Nanobody design against a Lactobacillus cysteine desulfurase

This site mixes charge with grease: lysines and arginines lie among small polar and hydrophobic side chains on a patch of strands and loops. A binder has to cover the nonpolar surface without stripping water from charges it cannot pair. The target is a cysteine desulfurase from an unclassified Lactobacillus, possibly a single domain of it, and the binder is a 123-residue nanobody. All structures and binding effects here are computed, and however believable, none has been measured.

Target sequence: MLKEVNTIKGDDKSYRVNKNIKRYSLTDVGFAKTKRGNFVMQRSLDPMDPYTAKKKLKIAIDGDLKLLDMSTTDASGLRAIDIFKNTGDKEAIEQYHFLINNLLDREILEIDE

Starting nanobody: QVQLQESGGGLVQAGGSLRLSCAASGRTFSIYVMGWFRQAPGKEREFVTAIDLYGGSTNYADSVKGRFTISRDNAKNTAYLQMNSLKPEDTAVYYCAGSTRLAADGPSDYAYWGQGTQVTVSS

Structure prediction before any mutation:
């Protein structure tokens, strides 16, 4: 659900939309504007096989650039999963952090302290 | 805020087909996932299928794969469930549901529900 602060299942860090966010930065990193006016990005958490990704990161930001939703999902993109559970998916966790750090560096997200 | 209305239910012979519709009205811009659930008498409500309204990705319960197809018409805020090769075990009340979440892990992740439409498959 779009909220001011969001956290994926199993993560200990929460995020919000960066107060300095620019609309062009969203499209530069691969967010697509929906017909409903929101921005959505989906990325593979399988860096070596992006075409048959078993796990994905989905992020939505509302049209006013104030609200955020985040989810890590199975291959369908529709079922939420916990990538931290059972410590078995180190590659997905590393890719998740890589993608999030890029969004932090580009001033799209910020850590909610 | 969002109202969901199912239609298209009814009585059909085994092997037949039905098409269900779910019209969404109200503040529909907040819905990312539309799904179909069903409940037979004396059983718990079960997942049938869902569609991502942004990307069009779909997910199906194993019991309906290859027989049921979910689709959408975003211009009409409507989701459809095409049900082919119907079996008596498909007899249930079918519920349309909408989620404000990017991904849903069960009925509790769906905020909006229709009233249900009866599908009866006779042998």

Numbering runs sequentially along each chain, without an antibody scheme. Mutations are always in the binder, and each variant is built on and compared with the current lead, at first the starting design.

Variant 1. Thr28Trp + Ala50Tyr enlarges a CDR1 residue whose backbone hydrogen-bonds to target Arg36 and a CDR2 residue that only grazes target Leu78. The pair underperforms badly in silico. No reliable binding pose emerges, so there are no new contacts to read; either ring may be too bulky.

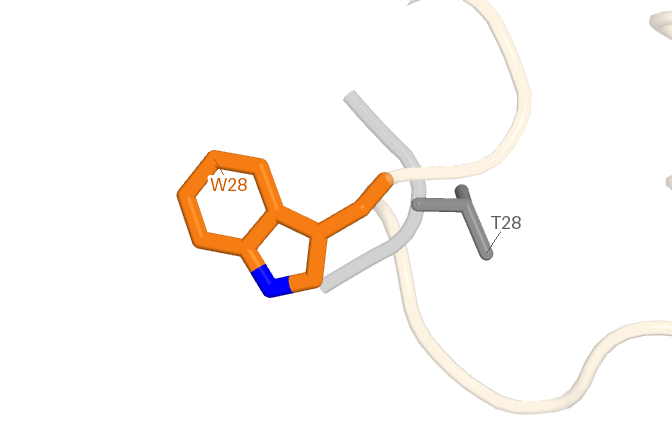
Thr28Trp is overlaid on the earlier design's pose, old side chain gray and new orange, with no target residue (blue in these close-ups) near enough to draw. Here and below, any dashes link polar atoms that lie close in one sampled model; only those that persist from model to model count as bonds in the text.

Variant 2. Phe29Glu + Ala103Pro replaces a CDR1 ring resting on target Arg36 and a CDR3 alanine set against target Leu78, Arg79 and Ala80. In silico, it underperforms by a wide margin. Its placement is uncertain. Proline could distort the backbone next to binder Ala104, which hydrogen-bonds to the main chain of target Leu78, though losing the ring may also matter.

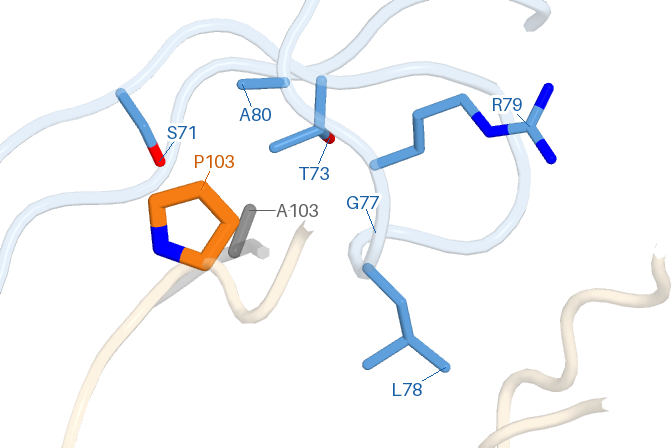
Ala103Pro is shown with target Leu78, Arg79 and Ala80.

Variant 3. In Asn59Leu + Leu102Trp, the CDR2 asparagine lies against target Ser76 and Leu78. The CDR3 leucine nestles among target Lys58, Ile59, Ala60, Asp69 and Met70, with backbone hydrogen bonds to Lys58 and Asp69. The variant underperforms heavily in silico. The model cannot settle on a pose, perhaps because an indole overfills the leucine's space.

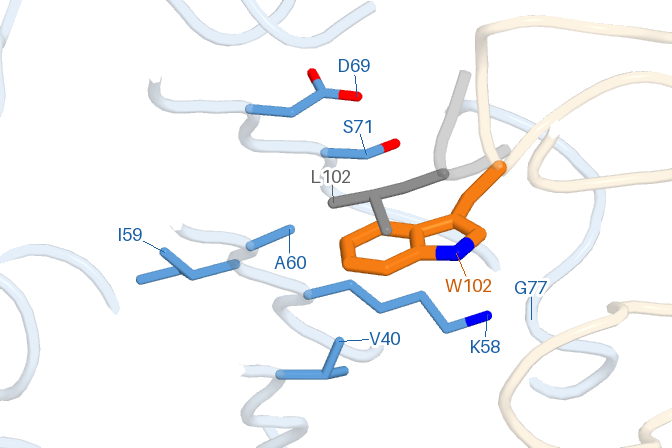
Leu102Trp appears among target Lys58, Ile59, Ala60 and Asp69.

Variant 4. Leu102Phe + Asp105Glu changes the same leucine and lengthens the CDR3 aspartate that forms salt bridges with target Lys9 and Arg79. It falls far behind in silico. Although both mutations keep the general chemistry, no dependable complex results, which suggests that shape or reach matters at one position or both.

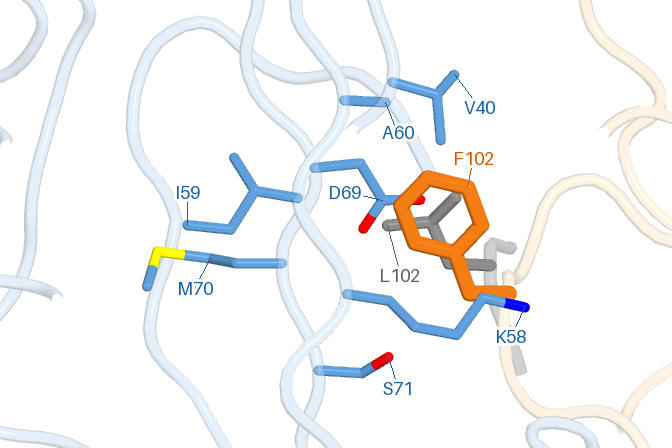
Leu102Phe is drawn with target Lys58, Ala60, Asp69 and Met70.

Variant 5. Phe29His + Leu53Trp alters the ring on target Arg36 and a CDR2 leucine that skims the same arginine. The current lead far outperforms it in silico. With the pose unresolved, a more polar ring and added bulk are both possible causes.

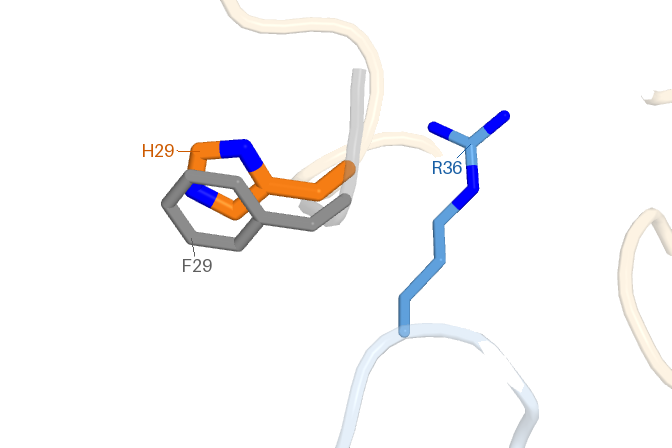
Phe29His is shown beside target Arg36.

Variant 6. Leu53Trp + Gly106Pro pairs that substitution near target Arg36 with one at a CDR3 glycine that has no lasting target contact. The variant underperforms sharply in silico. It yields no trustworthy pose. Tryptophan 53 is shared with the previous variant, but proline could equally block a backbone shape that glycine allows.

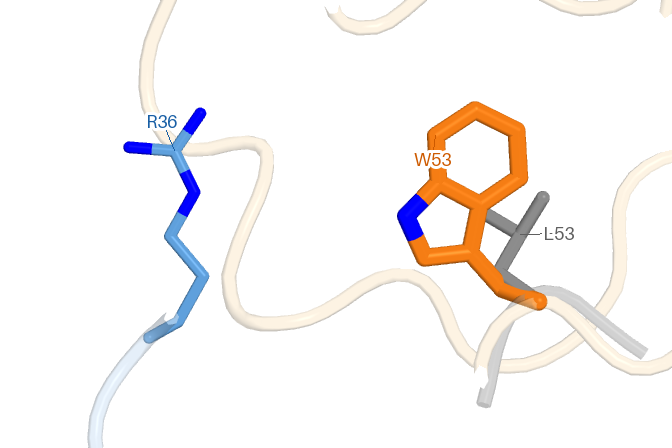
Leu53Trp is shown near target Arg36.

Variant 7. Asn59Gln + Thr100Trp extends the amide lying on target Ser76 and Leu78 and enlarges a CDR3 threonine that brushes target Met1, Leu2 and Asp69. The loss in silico is large. No clear binding geometry is found, and the cause cannot be assigned to either mutation.

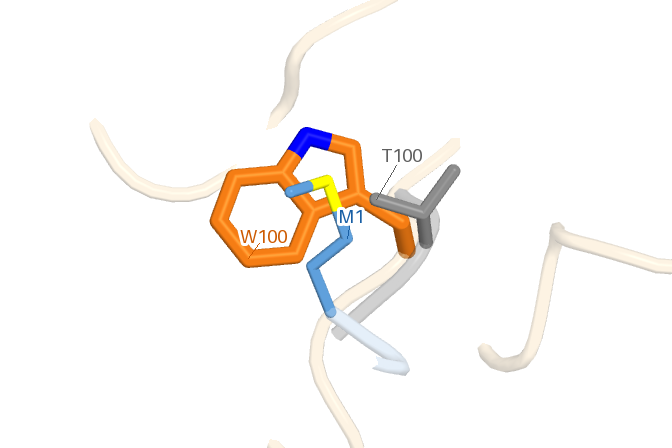
Thr100Trp appears with target Met1.

Variant 8. Asp52Val + Leu102Val removes a CDR2 carboxylate that pairs with target Lys58 and touches target Leu78, and shortens the leucine beside that lysine. This combination underperforms severely in silico. The pose is again undetermined. Plausibly the lysine loses both its countercharge and part of its nonpolar cover.

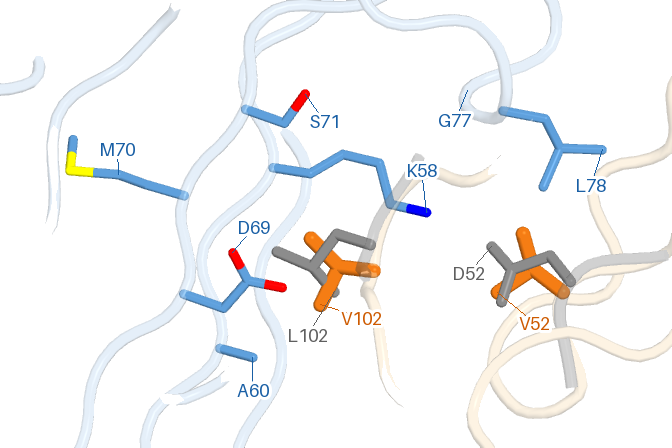
Asp52Val + Leu102Val is drawn with target Lys58, Ala60, Asp69 and Leu78.

Variant 9. Phe29Leu + Ala103Val puts branched aliphatic side chains in place of the ring on target Arg36 and the methyl against target Leu78, Arg79 and Ala80. It underperforms in silico. No convincing pose is obtained. As with proline, position 103 may lack room, but both tests also change binder Phe29.

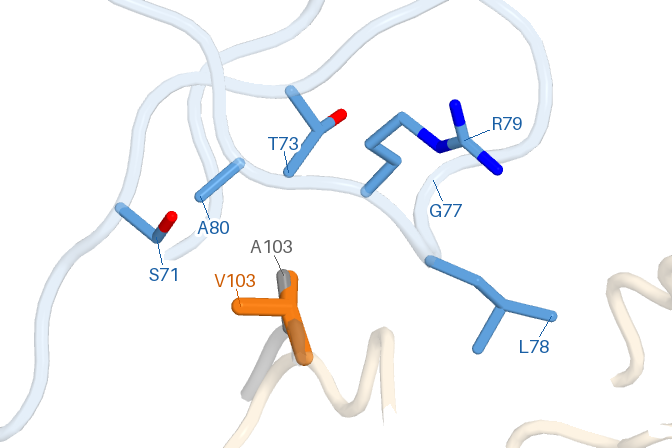
Ala103Val is shown against target Leu78, Arg79 and Ala80.

Variant 10. Tyr54Trp changes a CDR2 ring that lies on target Thr34 and Val40. It outperforms the starting design in silico and becomes the current lead. Tryptophan keeps the same partners, and its broader face probably covers their methyl groups better. The gain comes even though binder Tyr32 leaves target Ala60 and binder Leu102 loses its backbone hydrogen bond to target Asp69.

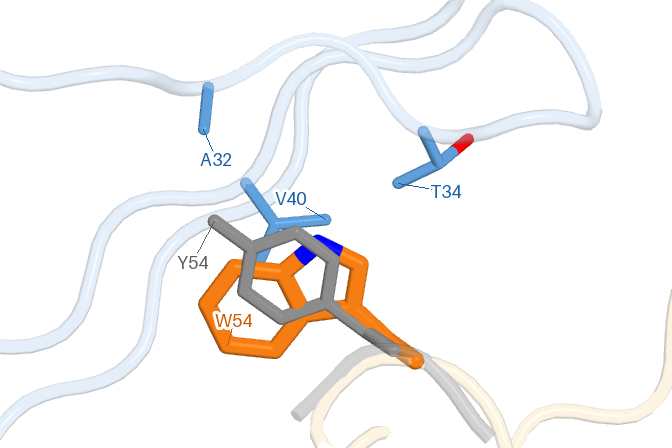
Tyr54Trp is shown with target Ala32, Thr34 and Val40.

Variant 11. Ser30Asp + Ser57Asp adds charge at a CDR1 serine just reaching target Arg36 and a CDR2 serine just reaching target Ser76 and Leu78. The pair outperforms the current lead in silico, and both mutations are kept. Asp30 hydrogen-bonds to target Thr34 and Asn38 and rests against Thr34 and Arg36. Asp57 forms salt bridges with target Lys56 and Lys58 and sits on Ser76 and Gly77. Binder Leu102 trades its backbone bond to target Lys58 for the one to Asp69, and binder Arg27 comes near the like-charged target Arg36. Carboxylates appear to suit this basic, polar surface, though their separate shares are unknown.

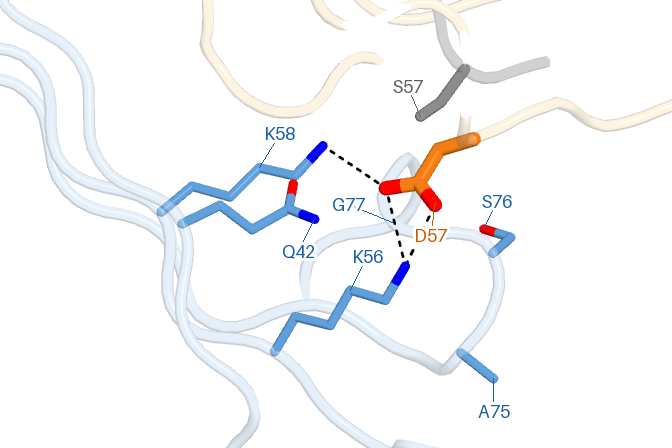
Ser57Asp is drawn with target Lys56, Lys58, Ser76 and Gly77.

Variant 12. Tyr32Ser + Ile51Tyr removes a CDR1 ring from target Val40 and places one at a CDR2 position in faint contact with target Leu78. Performance in silico is essentially unchanged, so the current lead stays. Ser32 makes no stable contact, Tyr51 remains peripheral, and binder Asp30 lets go of target Thr34. Binder Trp54 spreads onto target Leu2 and Asn38, which may compensate.

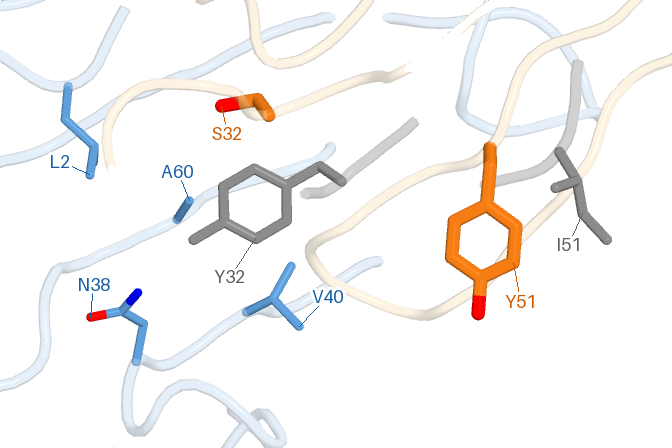
Tyr32Ser + Ile51Tyr appears with target Leu2, Asn38, Val40 and Ala60.

Variant 13. Thr100Ile + Arg101Ser changes neighboring CDR3 residues that each only graze target Met1 and Asp69. The variant outperforms the current lead in silico and replaces it. Ile100 lies against target Met1, while Ser101 hydrogen-bonds to that residue's backbone. A nonpolar partner suits methionine, and shedding an arginine may help near a basic site, but neither mutation is tested alone.

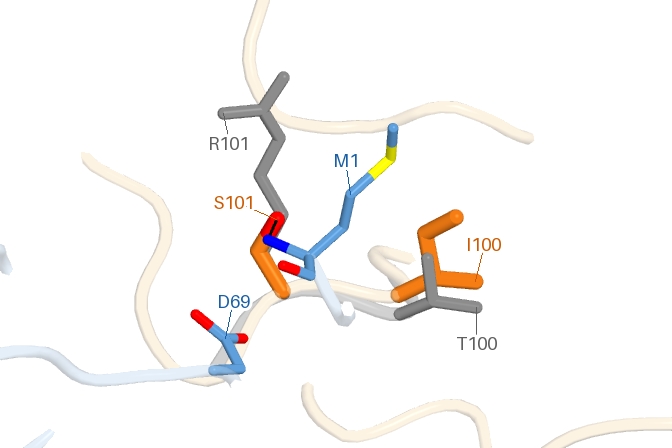
Thr100Ile + Arg101Ser is shown with target Met1 and Asp69.

Variant 14. Phe29Asp replaces a ring that by now makes only glancing contact with target Arg36. In silico, it underperforms the current lead. Asp29 lies against the arginine without a salt bridge, and binder Asp30 loses its contacts with target Thr34 and Arg36. Phenylalanine may support the shape of CDR1, which would also fit the earlier results with glutamate, histidine and leucine here.

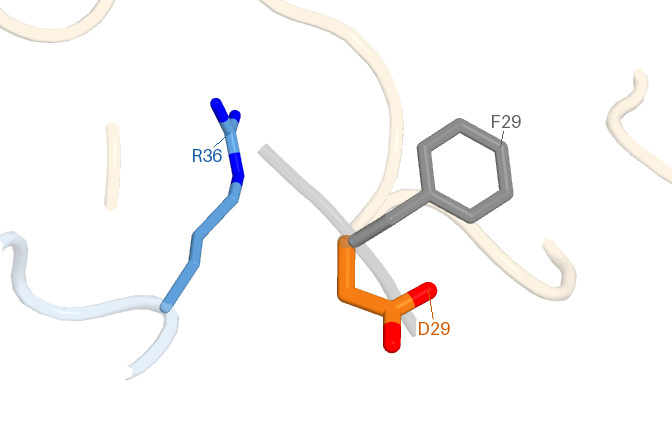
Phe29Asp is drawn beside target Arg36.

Variant 15. Gly55Asp + Leu102Met changes a CDR2 glycine with no regular target contact and the leucine against target Lys58, Ile59, Ala60 and Asp69. It underperforms by a long way in silico. Met102 preserves the leucine's contacts and Asp55 gains a salt bridge to target Lys58, yet binder Asp30 comes away from target Thr34 and Arg36. Replacing glycine may strain the CDR2 turn, or crowd negative charge beside binder Asp52 and Asp57.

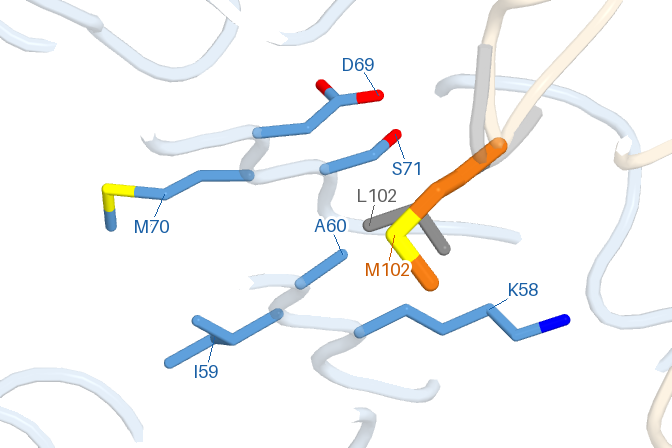
Leu102Met appears among target Lys58, Ile59, Ala60 and Asp69.

Variant 16. Ile31Leu swaps isomers at a CDR1 position that has no persistent target contact in the current lead. The two designs run about level in silico, and the mutation is not kept. Leu31 also stays clear of the target, which likely explains the tie. Elsewhere, binder Asp105 gains packing against target Arg79 and binder Asp57 slips off target Leu78.

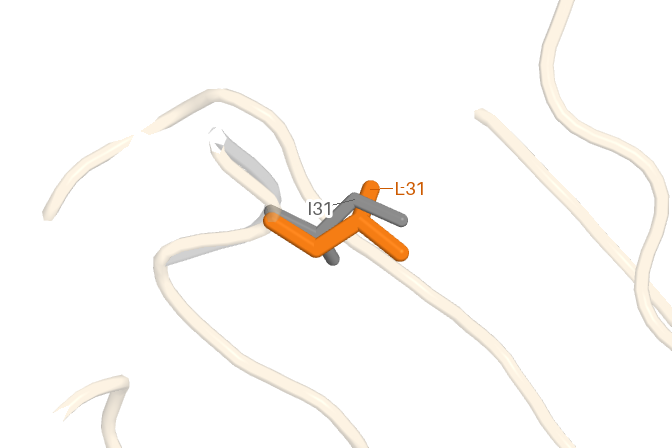
Ile31Leu is shown with no target residue close enough to draw.

Variant 17. Gly55Asp + Asp105Met combines the same change at the non-contacting glycine with removal of the carboxylate paired to target Arg79. The variant underperforms greatly in silico. Met105 lies along target Leu78 and Arg79 but cannot replace the salt bridge. Asp55 again pairs with target Lys58, and binder Asp30 again loses target Thr34 and Arg36. The repeat casts suspicion on Gly55Asp without isolating it.

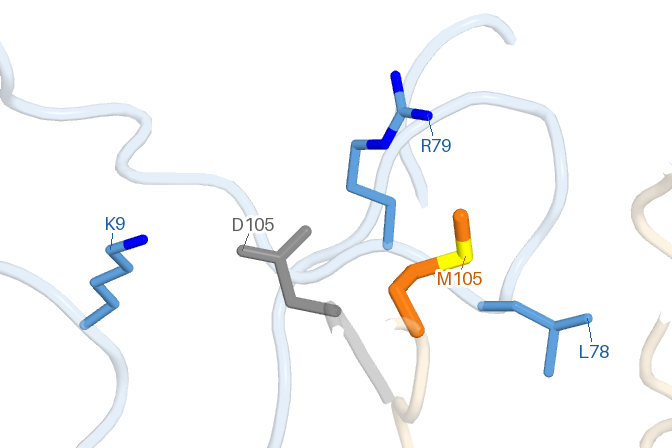
Asp105Met is drawn with target Lys9, Leu78 and Arg79.

The best design overall is variant 13, carrying Ser30Asp + Tyr54Trp + Ser57Asp + Thr100Ile + Arg101Ser. It far outperforms the starting design in silico, and its interface is predicted with confidence.

Final nanobody: QVQLQESGGGLVQAGGSLRLSCAASGRTFDIYVMGWFRQAPGKEREFVTAIDLWGGDTNYADSVKGRFTISRDNAKNTAYLQMNSLKPEDTAVYYCAGSISLAADGPSDYAYWGQGTQVTVSS

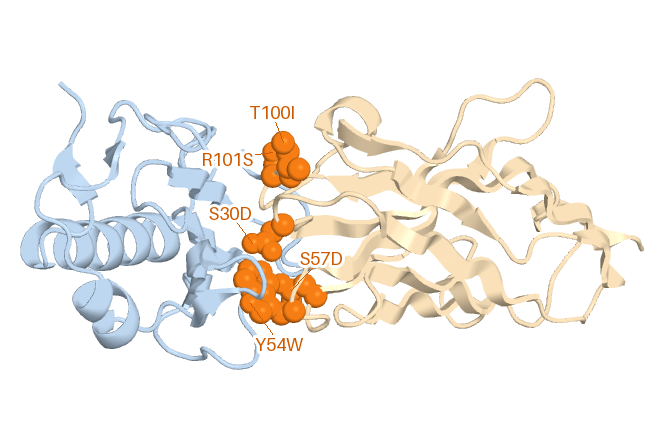
The final complex shows the target in pale blue and the binder in pale orange, with side chains that differ from the start as orange spheres.

The predictions favor well-placed carboxylates around a close-fitting nonpolar contact. Binder Asp52 and Asp57 meet target Lys58, Asp57 also reaches Lys56, and Asp105 pairs with target Arg79. Binder Asp30 hydrogen-bonds to target Thr34 and Asn38; variants that pull it from both Thr34 and Arg36 underperform.

For packing, the models favor tryptophan at 54 over target Val40, the one gain traced to a single mutation, and leucine at 102 against target Lys58 to Ala60 and Asp69. Binder Val33 covers target Leu78, small Ala103 and Ala104 follow the loop from target Leu78 to Ala80, and isoleucine with serine at 100 and 101 engages target Met1. Binder positions 31, 32 and 51 appear more forgiving.

The predictions argue against replacing binder Phe29 and, less firmly because the mutations come in pairs, against changing Gly55, Leu102 or Ala103, putting proline in CDR3, or placing tryptophan at 28, 53 or 100. Extra negative charge is favored only where it fits: a new salt bridge can accompany much weaker predicted binding when existing contacts are lost.